Substitutions in a minibinder against ribosomal protein bS16

The target was the bacterial small ribosomal subunit protein bS16.

Target sequence: MLTIRLSRHGRSKRPFYRIVLTEHTKPAKCGYREVLGSYDPLHHKLEANVGAVKERVSKGSQMSERVAKLLYKETNDKLFQKFFEMKDKKRLPKNADK

Starting binder sequence: HRRRTYIIIFRGKTYRMSSLEEFMRVHREVMREYERELRRRGIEPTPEVMALGYLAGRRAARVMEETDEPYRLVLTDENGIKMRFEQQ

Here is the predicted structure of the unmutated complex.
């Protein structure tokens, strides 16, 4: 039910993100359960509680592909690679709409 | 060319370096201090546990080598231990 996602903040020309734990079925704006970090792509600044992220995942939280790729890119921790690799493997040979 | 200051902050200590070579050397010493802290807490410093700090520091060095822009990475591991890498 819970998902770790990027929440966009800042002005349209100055994007800033927070890494947040939120309910899967609720809009990201309706209140975060927890803030797990922040990311400023323009200034190469990342603050991440990687331990808390891993703990929430171990307790069943999902993680968006964007968060997984971000954390893998910035930390090289292979756990995050598994999350977007596992998501890609859920795309087994498609039968529909091909 | 602009001088670059490289910074590691670990357990309240601030290390300042003037080159990436010094940064990588100090990073290795900080990882030894991290290992000692894990052992002091009774936590086995397995490769999996140690990997976050090693990989993050090497990633930080690569980014700082490629750009003159300010850079900051602050990571907290699963034991609540924080490591901060910067370029000013």
């Amino acid at each position: 039910m819970l998902t770790i996602r990027l929440s966009r903040h800042g002005r349209s020309k100055r994007p800033f993100y927070r890494i947040v734990l939120t309910e899967h079925t609720k809009p990201a704006k309706c209140g975060y359960r927890e803030v797990l970090g922040s990311y400023d792509p323009l200034h190469h600044k990342l603050e991440a509680n990687v331990g808390a992220v891993k703990e929430r995942v171990s307790k069943g939280s999902q993680m968006s592909e964007r968060v997984a790729k971000l954390l893998y890119k910035e930390t090289n921790d292979k756990l995050f690679q598994k999350f977007f690799e596992m998501k890609d493997k859920k795309r087994l040979p498609k039968n529909a709409d091909k | 060319h602009r001088r670059r200051t490289y910074i590691i902050i670990f357990r309240g200590k601030t290390y300042r370096m003037s080159s990436l070579e010094e940064f990588m050397r100090v990073h290795r010493e900080v990882m030894r201090e991290y290992e000692r802290e894990l052992r002091r807490r009774g936590i086995e410093p397995t490769p999996e546990v140690m990997a976050l700090g090693y990989l993050a520091g090497r990633r930080a060095a690569r980014v700082m080598e490629e750009t003159d822009e300010p850079y900051r990475l602050v990571l907290t591991d699963e034991n609540g231990i924080k490591m901060r890498f910067e370029q000013q």

All structures and binding effects described here were computed, and none was measured.

The first candidate put leucine in place of binder Glu78, a loop residue that rested against target Gly51. With this substitution, binding was predicted to weaken relative to the starting design, which remained the reference. The complex could not be modelled with confidence, but a greasy side chain may have been ill suited to a loop position probably open to water.

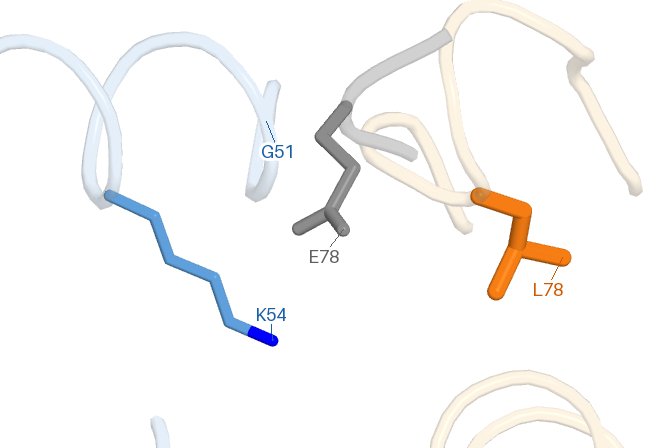
Leucine in place of binder Glu78, overlaid on the reference pose near target Gly51 and Lys54, with the old side chain gray, the new one orange and target residues blue. Here and below, any dashes link polar atoms that lie close in one sampled model; the discussion ignores those that don't recur across predictions.

In the binder's third strand, proline replaced Leu73, which touched target Leu46, and glutamate replaced Val74, which lay against target Glu47 and shared backbone hydrogen bonds with target Leu46 and Ala48. Together they made predicted binding worse. No reliable placement emerged. Proline may have distorted the strand, or glutamate may have repelled Glu47.

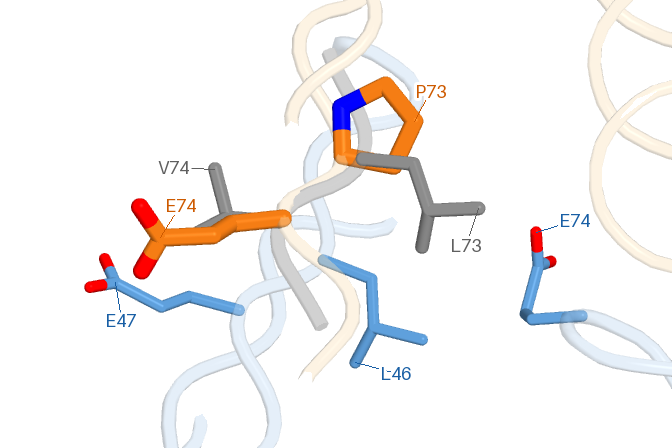
Proline and glutamate in place of binder Leu73 and Val74, overlaid on the reference pose beside target Leu46, Glu47 and Glu74.

Tyrosine alone was then tried in place of binder Leu73, the neighbor of target Leu46. For this candidate, modelled binding deteriorated. Its position on the target was uncertain, though the result suggested too little room for a large ring with a polar tip.

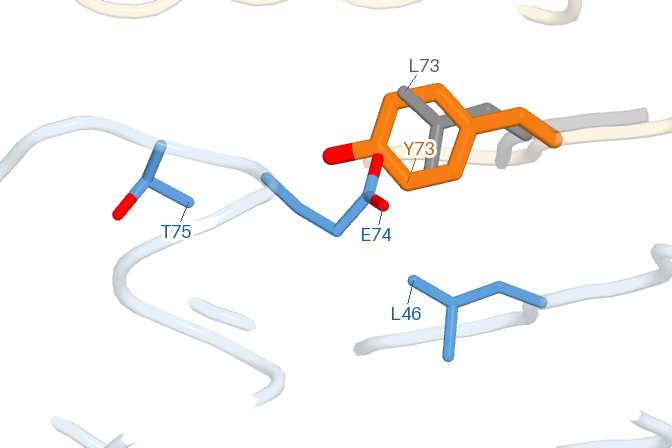
Tyrosine in place of binder Leu73, with target Leu46, Glu74 and Thr75.

The next candidate had serine in place of binder Pro70, a loop residue grazing target His43 and His44, and tryptophan in place of binder Thr76. That third-strand threonine touched target Asn49 and formed backbone hydrogen bonds with target Ala48, Val50 and Gly51. The candidate was predicted to bind worse, and its contacts were unresolved. Tryptophan may have crowded the paired strands, although a loosened loop could also have contributed.

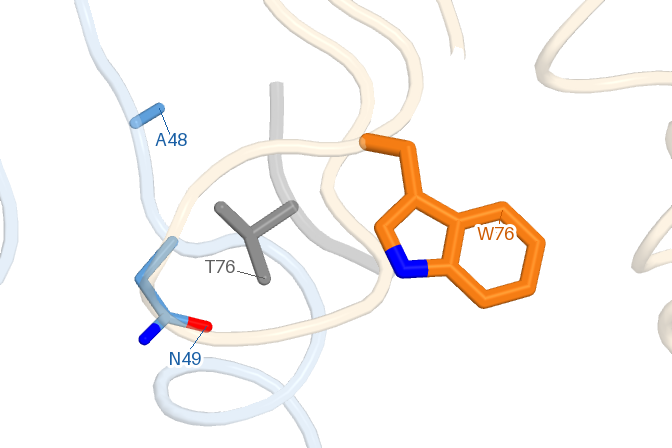
Tryptophan in place of binder Thr76, overlaid on the reference pose beside target Ala48 and Asn49.

Histidine replaced binder Arg62, which brushed target Asn76 from the second helix, while threonine replaced binder Leu75, which met target Thr75 from the third strand. So altered, the binder was expected to be a looser partner. No dependable structure resulted. Threonine offered less nonpolar surface than leucine, a possible cost that could not be separated from the effect of histidine.

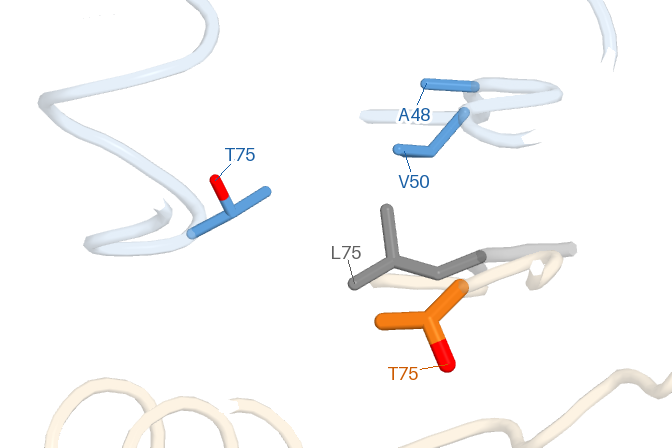
Threonine in place of binder Leu75, overlaid on the reference pose near target Ala48, Val50 and Thr75.

Aspartate in place of binder Arg72 came with tryptophan in place of binder Leu75, the contact for target Thr75. Arg72, in the third strand, paired its backbone with target His44 and Leu46 and lay against the similarly charged target Lys45. The computed effect on binding was negative, and the arrangement of the complex was unclear. Aspartate should have suited a neighboring lysine, so the bulk of tryptophan was a plausible, unproven cause.

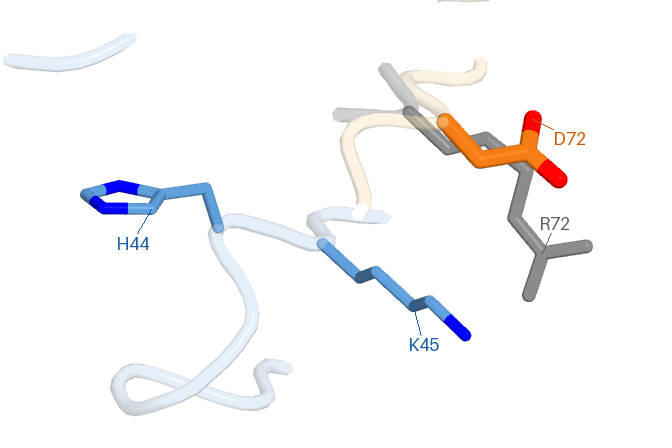
Aspartate in place of binder Arg72, overlaid on the reference pose beside target His44 and Lys45.

Glutamate next took the place of binder Arg62, the helix residue in marginal contact with target Asn76. With this substitution, binding was predicted to strengthen greatly, and the candidate became the reference. Glu62 also scarcely reached Asn76, but binder Leu52 gained a contact with target Thr75. The local contacts did not explain so large a change; reversing the charge may have eased repulsion along an arginine-rich helix and helped it settle.

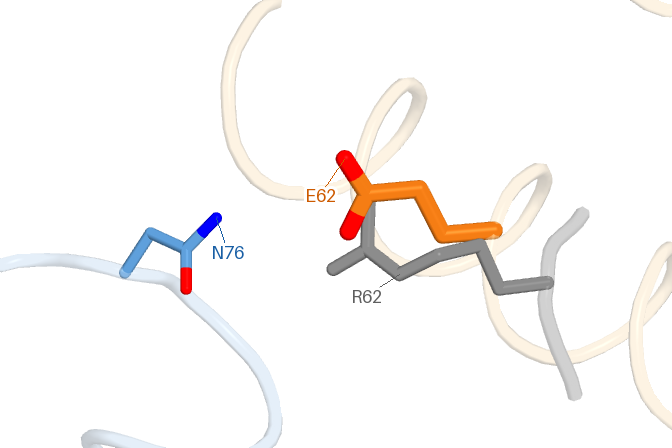
Glutamate in place of binder Arg62, with target Asn76.

Leucine replaced binder Ile43, a loop residue with no lasting target contact, and isoleucine replaced binder Arg72 beside target Lys45. The pair left predicted binding about the same and was not kept. Leu43 stayed out of the interface, Ile72 preserved the backbone bonds and the Lys45 contact, and binder Glu69 came to rest against target His44. Removing the like charge was apparently not enough to help in this combination.

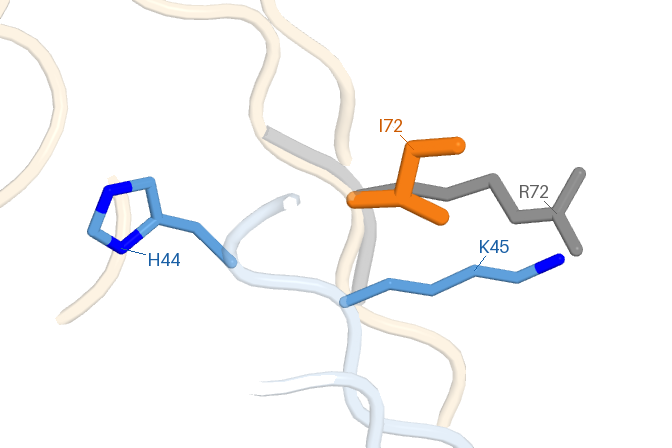
Isoleucine in place of binder Arg72, with the reference binder overlaid on the new pose beside target His44 and Lys45.

Another candidate carried isoleucine in place of binder Leu52, which reached target Val50 and Thr75 from the second helix, and serine in place of binder Leu73, against target Leu46. Its modelled binding deteriorated sharply. Ile52 held Val50 but lost Thr75, and Ser73 only skimmed target Leu46 and Glu74. Two hydrophobic contacts had thinned at once, and either could have mattered.

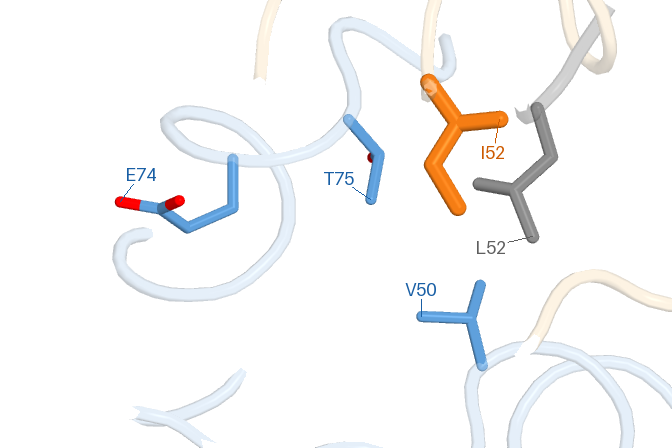
Isoleucine in place of binder Leu52, with target Val50, Glu74 and Thr75.

Leucine was put in place of binder Glu62, at the fringe of target Asn76, and isoleucine in place of binder Lys82, which formed a salt bridge from the fourth strand to target Glu47. This candidate was predicted to bind far worse and could not be placed reliably. It had given up both the favorable glutamate and the charge needed for the salt bridge, leaving the share of each unknown.

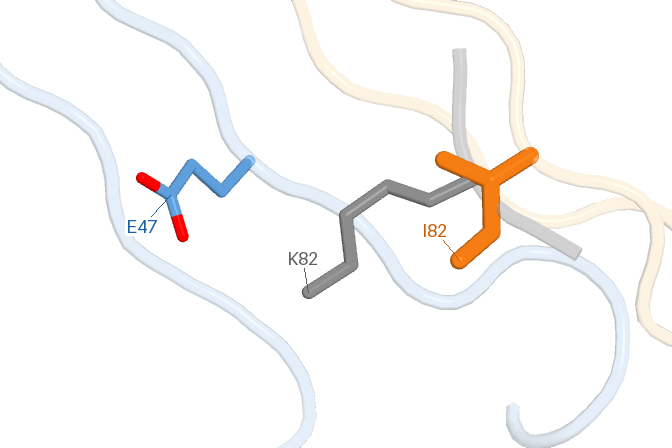
Isoleucine in place of binder Lys82, with target Glu47.

Histidine then replaced binder Thr76, which lay against target Asn49 and bonded to the neighboring target backbone. With histidine there, the binder was expected to be a much looser partner. The new contacts were uncertain, but a ring may have fitted poorly where the two backbones ran so close.

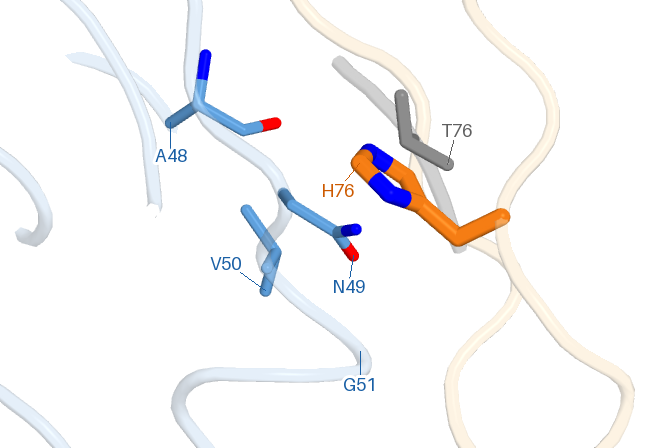
Histidine in place of binder Thr76, overlaid on the reference pose beside target Ala48, Asn49, Val50 and Gly51.

Glutamine was tried in place of binder Glu69, a loop residue hydrogen-bonded to target His44. The computed effect on binding was roughly neutral, and the reference stood. Gln69 also bonded to His44, suggesting that the histidine needed a polar partner but not necessarily a charged one.

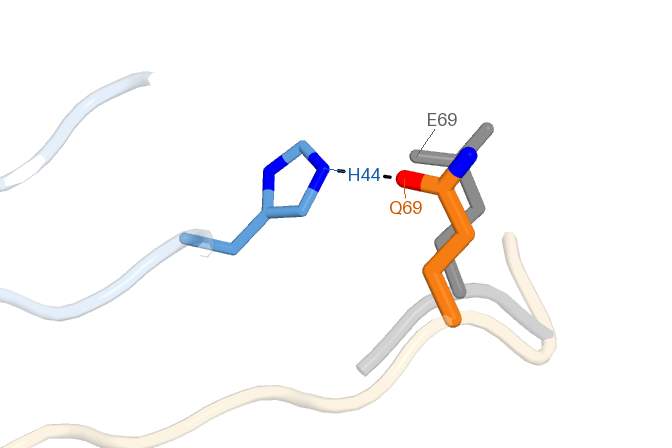
Glutamine in place of binder Glu69, with target His44.

Aspartate replaced binder Arg59, which extended from the second helix to hydrogen-bond with the backbone of target Lys73 and lie along target Glu74. With this substitution, binding was predicted to weaken greatly. No trustworthy model of the complex emerged. Aspartate, short and unable to donate that hydrogen bond, probably also brought an unwelcome negative charge near Glu74.

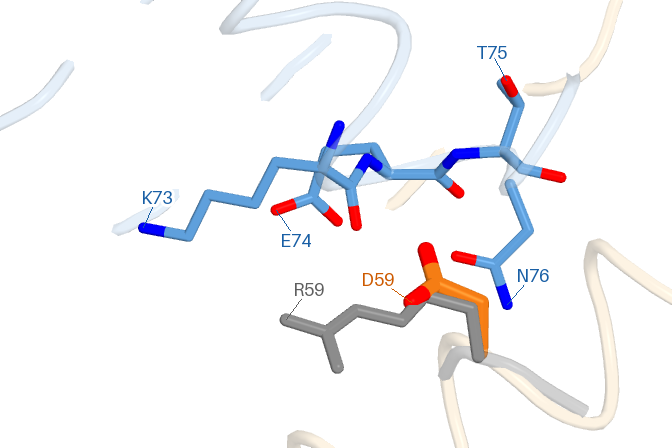
Aspartate in place of binder Arg59, overlaid on the reference pose near target Lys73, Glu74, Thr75 and Asn76.

Histidine took the place of binder Tyr71, a third-strand residue hydrogen-bonded to target Glu74. The change made predicted binding worse. His71 had only a glancing contact with target His44, and the bond to Glu74 was gone, presumably because the smaller ring could not match the reach of tyrosine's hydroxyl.

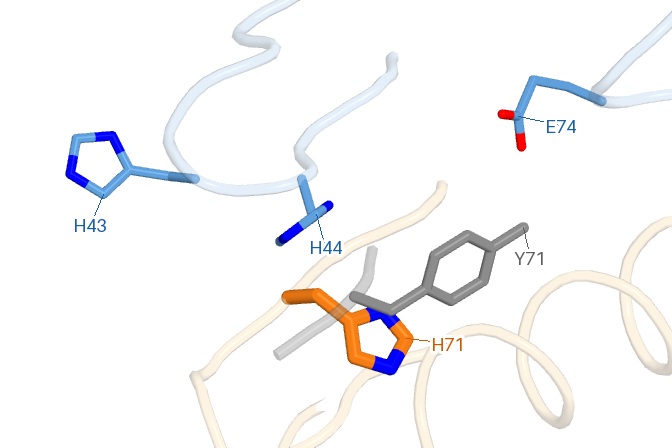
Histidine in place of binder Tyr71, with target His43, His44 and Glu74.

Serine was next put in place of binder Thr76, the neighbor of target Asn49 and backbone partner of target Ala48, Val50 and Gly51. For this candidate, modelled binding deteriorated steeply, and no clear binding geometry was found. Serine retained the hydroxyl and lacked only a methyl group. Taken with the histidine and tryptophan results, this suggested that threonine's compact, branched shape both supported the strand and fitted the available space.

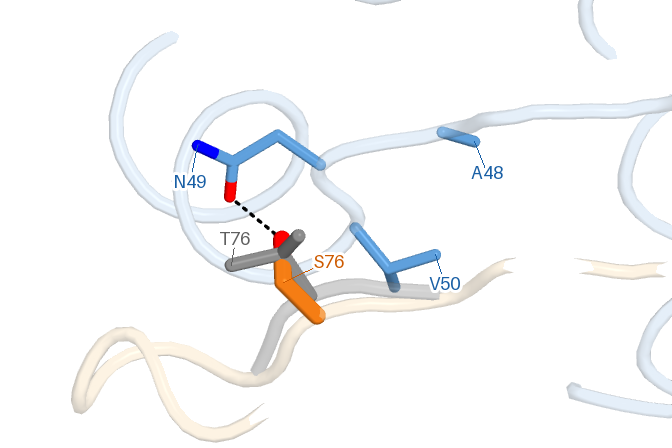
Serine in place of binder Thr76, with target Ala48, Asn49 and Val50.

Methionine replaced binder Leu55, which leaned on target Asn76 from the second helix. The candidate was predicted to bind about as well as the reference and was not carried forward. Met55 touched the same asparagine, so one nonpolar side chain seemed to serve much like the other.

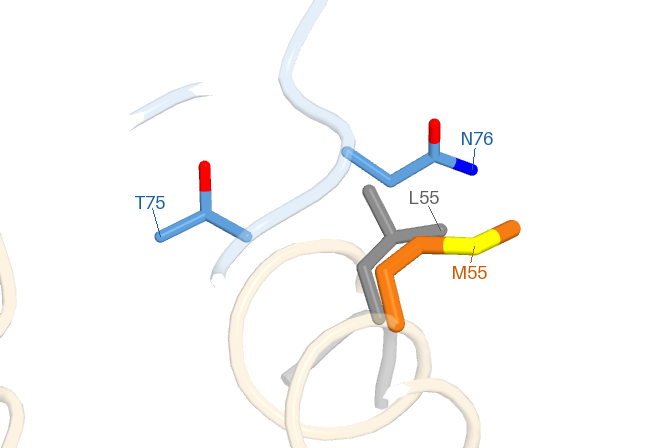
Methionine in place of binder Leu55, with target Thr75 and Asn76.

Aspartate in place of binder Arg72, beside target Lys45, was now combined with valine in place of binder Leu73, against target Leu46. With both built in, the binder was expected to be a tighter partner, and it became the reference. The two contacts persisted, as did the backbone bonds to target His44 and Leu46. Aspartate may have complemented Lys45 as neutral isoleucine could not, although no salt bridge appeared, and valine may have steadied the strand while remaining hydrophobic. Neither was tested alone.

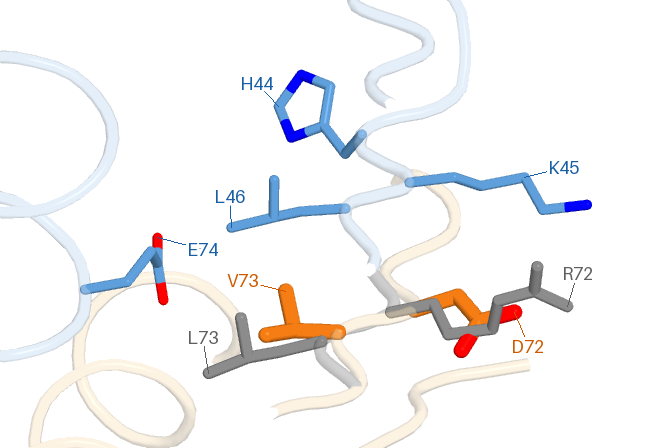
Aspartate and valine in place of binder Arg72 and Leu73, with target His44, Lys45, Leu46 and Glu74.

Asparagine was then tried in place of binder Leu55, the helix residue resting on target Asn76. The computed effect on binding was positive, making this candidate the reference. Asn55 kept that contact, also touched target Thr75 and formed a hydrogen bond to its backbone. The gain probably came from this bond, which neither a leucine nor a methionine side chain could supply.

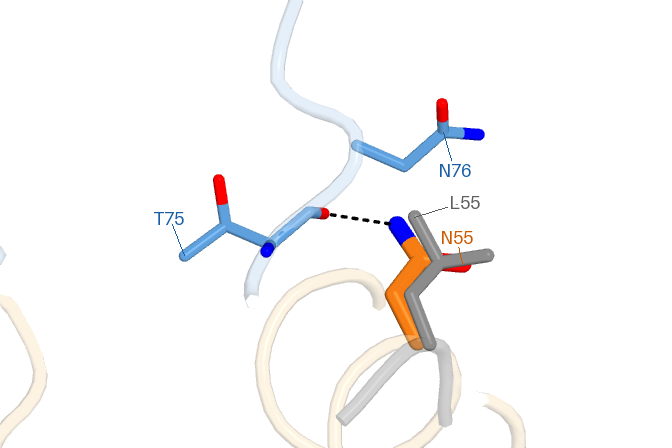
Asparagine in place of binder Leu55, with target Thr75 and Asn76.

Arginine replaced binder Glu65, a second-helix residue without a consistent target contact, and threonine replaced binder Val74, which lay against target Glu47. With these substitutions, binding was predicted to strengthen, and both were kept. Arg65 still had no regular partner on the target, while Thr74 retained the Glu47 contact and the backbone bonds to target Leu46 and Ala48. The unchanged contacts did not explain the gain. Threonine may have been a better polar neighbor for Glu47, or arginine may have acted within the binder.

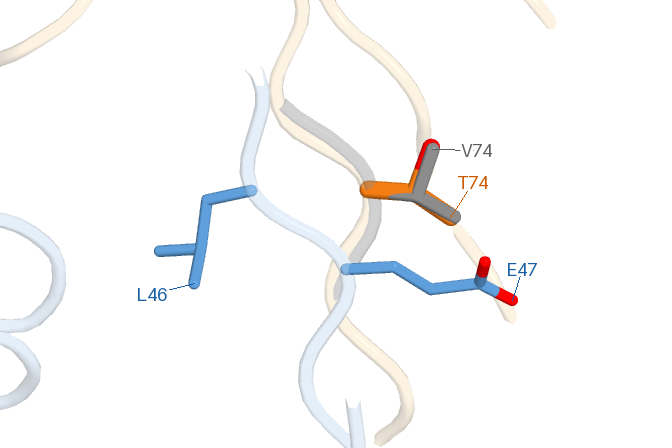
Threonine in place of binder Val74, with target Leu46 and Glu47.

That candidate was the best overall, with a confidently modelled interface and far better predicted binding than the start. It carried the new residues Asn55, Glu62, Arg65, Asp72, Val73 and Thr74.

Final binder sequence: HRRRTYIIIFRGKTYRMSSLEEFMRVHREVMREYERELRRRGIEPTPEVMALGYNAGRRAAEVMRETDEPYDVTLTDENGIKMRFEQQ

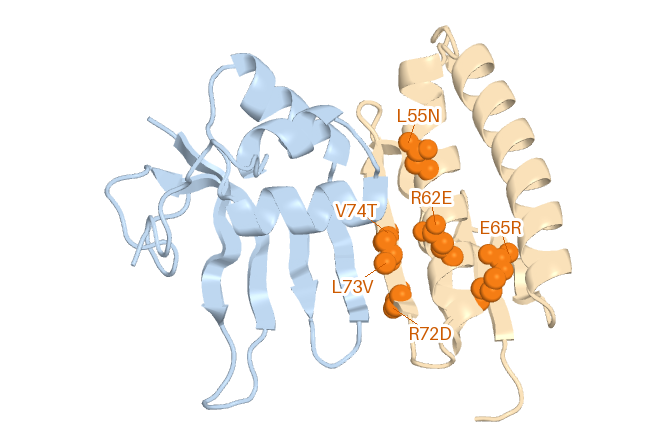
The whole final complex, with the target pale blue, the binder pale orange and the side chains that differ from the start as orange spheres.

The predictions favored a binder whose residues 72 to 76 paired, backbone to backbone, with the target stretch from His44 to Gly51. Along that binder strand they favored aspartate at 72 beside target Lys45, a modest aliphatic residue at 73 against target Leu46, threonine at 74 beside target Glu47 and leucine at 75 against target Val50, although most of these preferences came from paired substitutions. The clearest requirement was threonine at 76. Nearby, binder position 71 did better with a tyrosine able to reach target Glu74, while either glutamate or glutamine at 69 served target His44.

On the binder's second helix, the predictions favored leucine at 52 against target Val50 and Thr75, asparagine at 55 for the backbone of target Thr75, arginine at 59 along target Lys73 and Glu74, and glutamate at 62 despite its slight contact. They disfavored rings at binder positions 73 and 76, serine at 76, aspartate at 59 and leucine at 78. With less certainty about the individual causes, they also disfavored candidates that put proline in the pairing strand, set an acid against target Glu47, or removed the binder lysine at 82 that could bridge to it.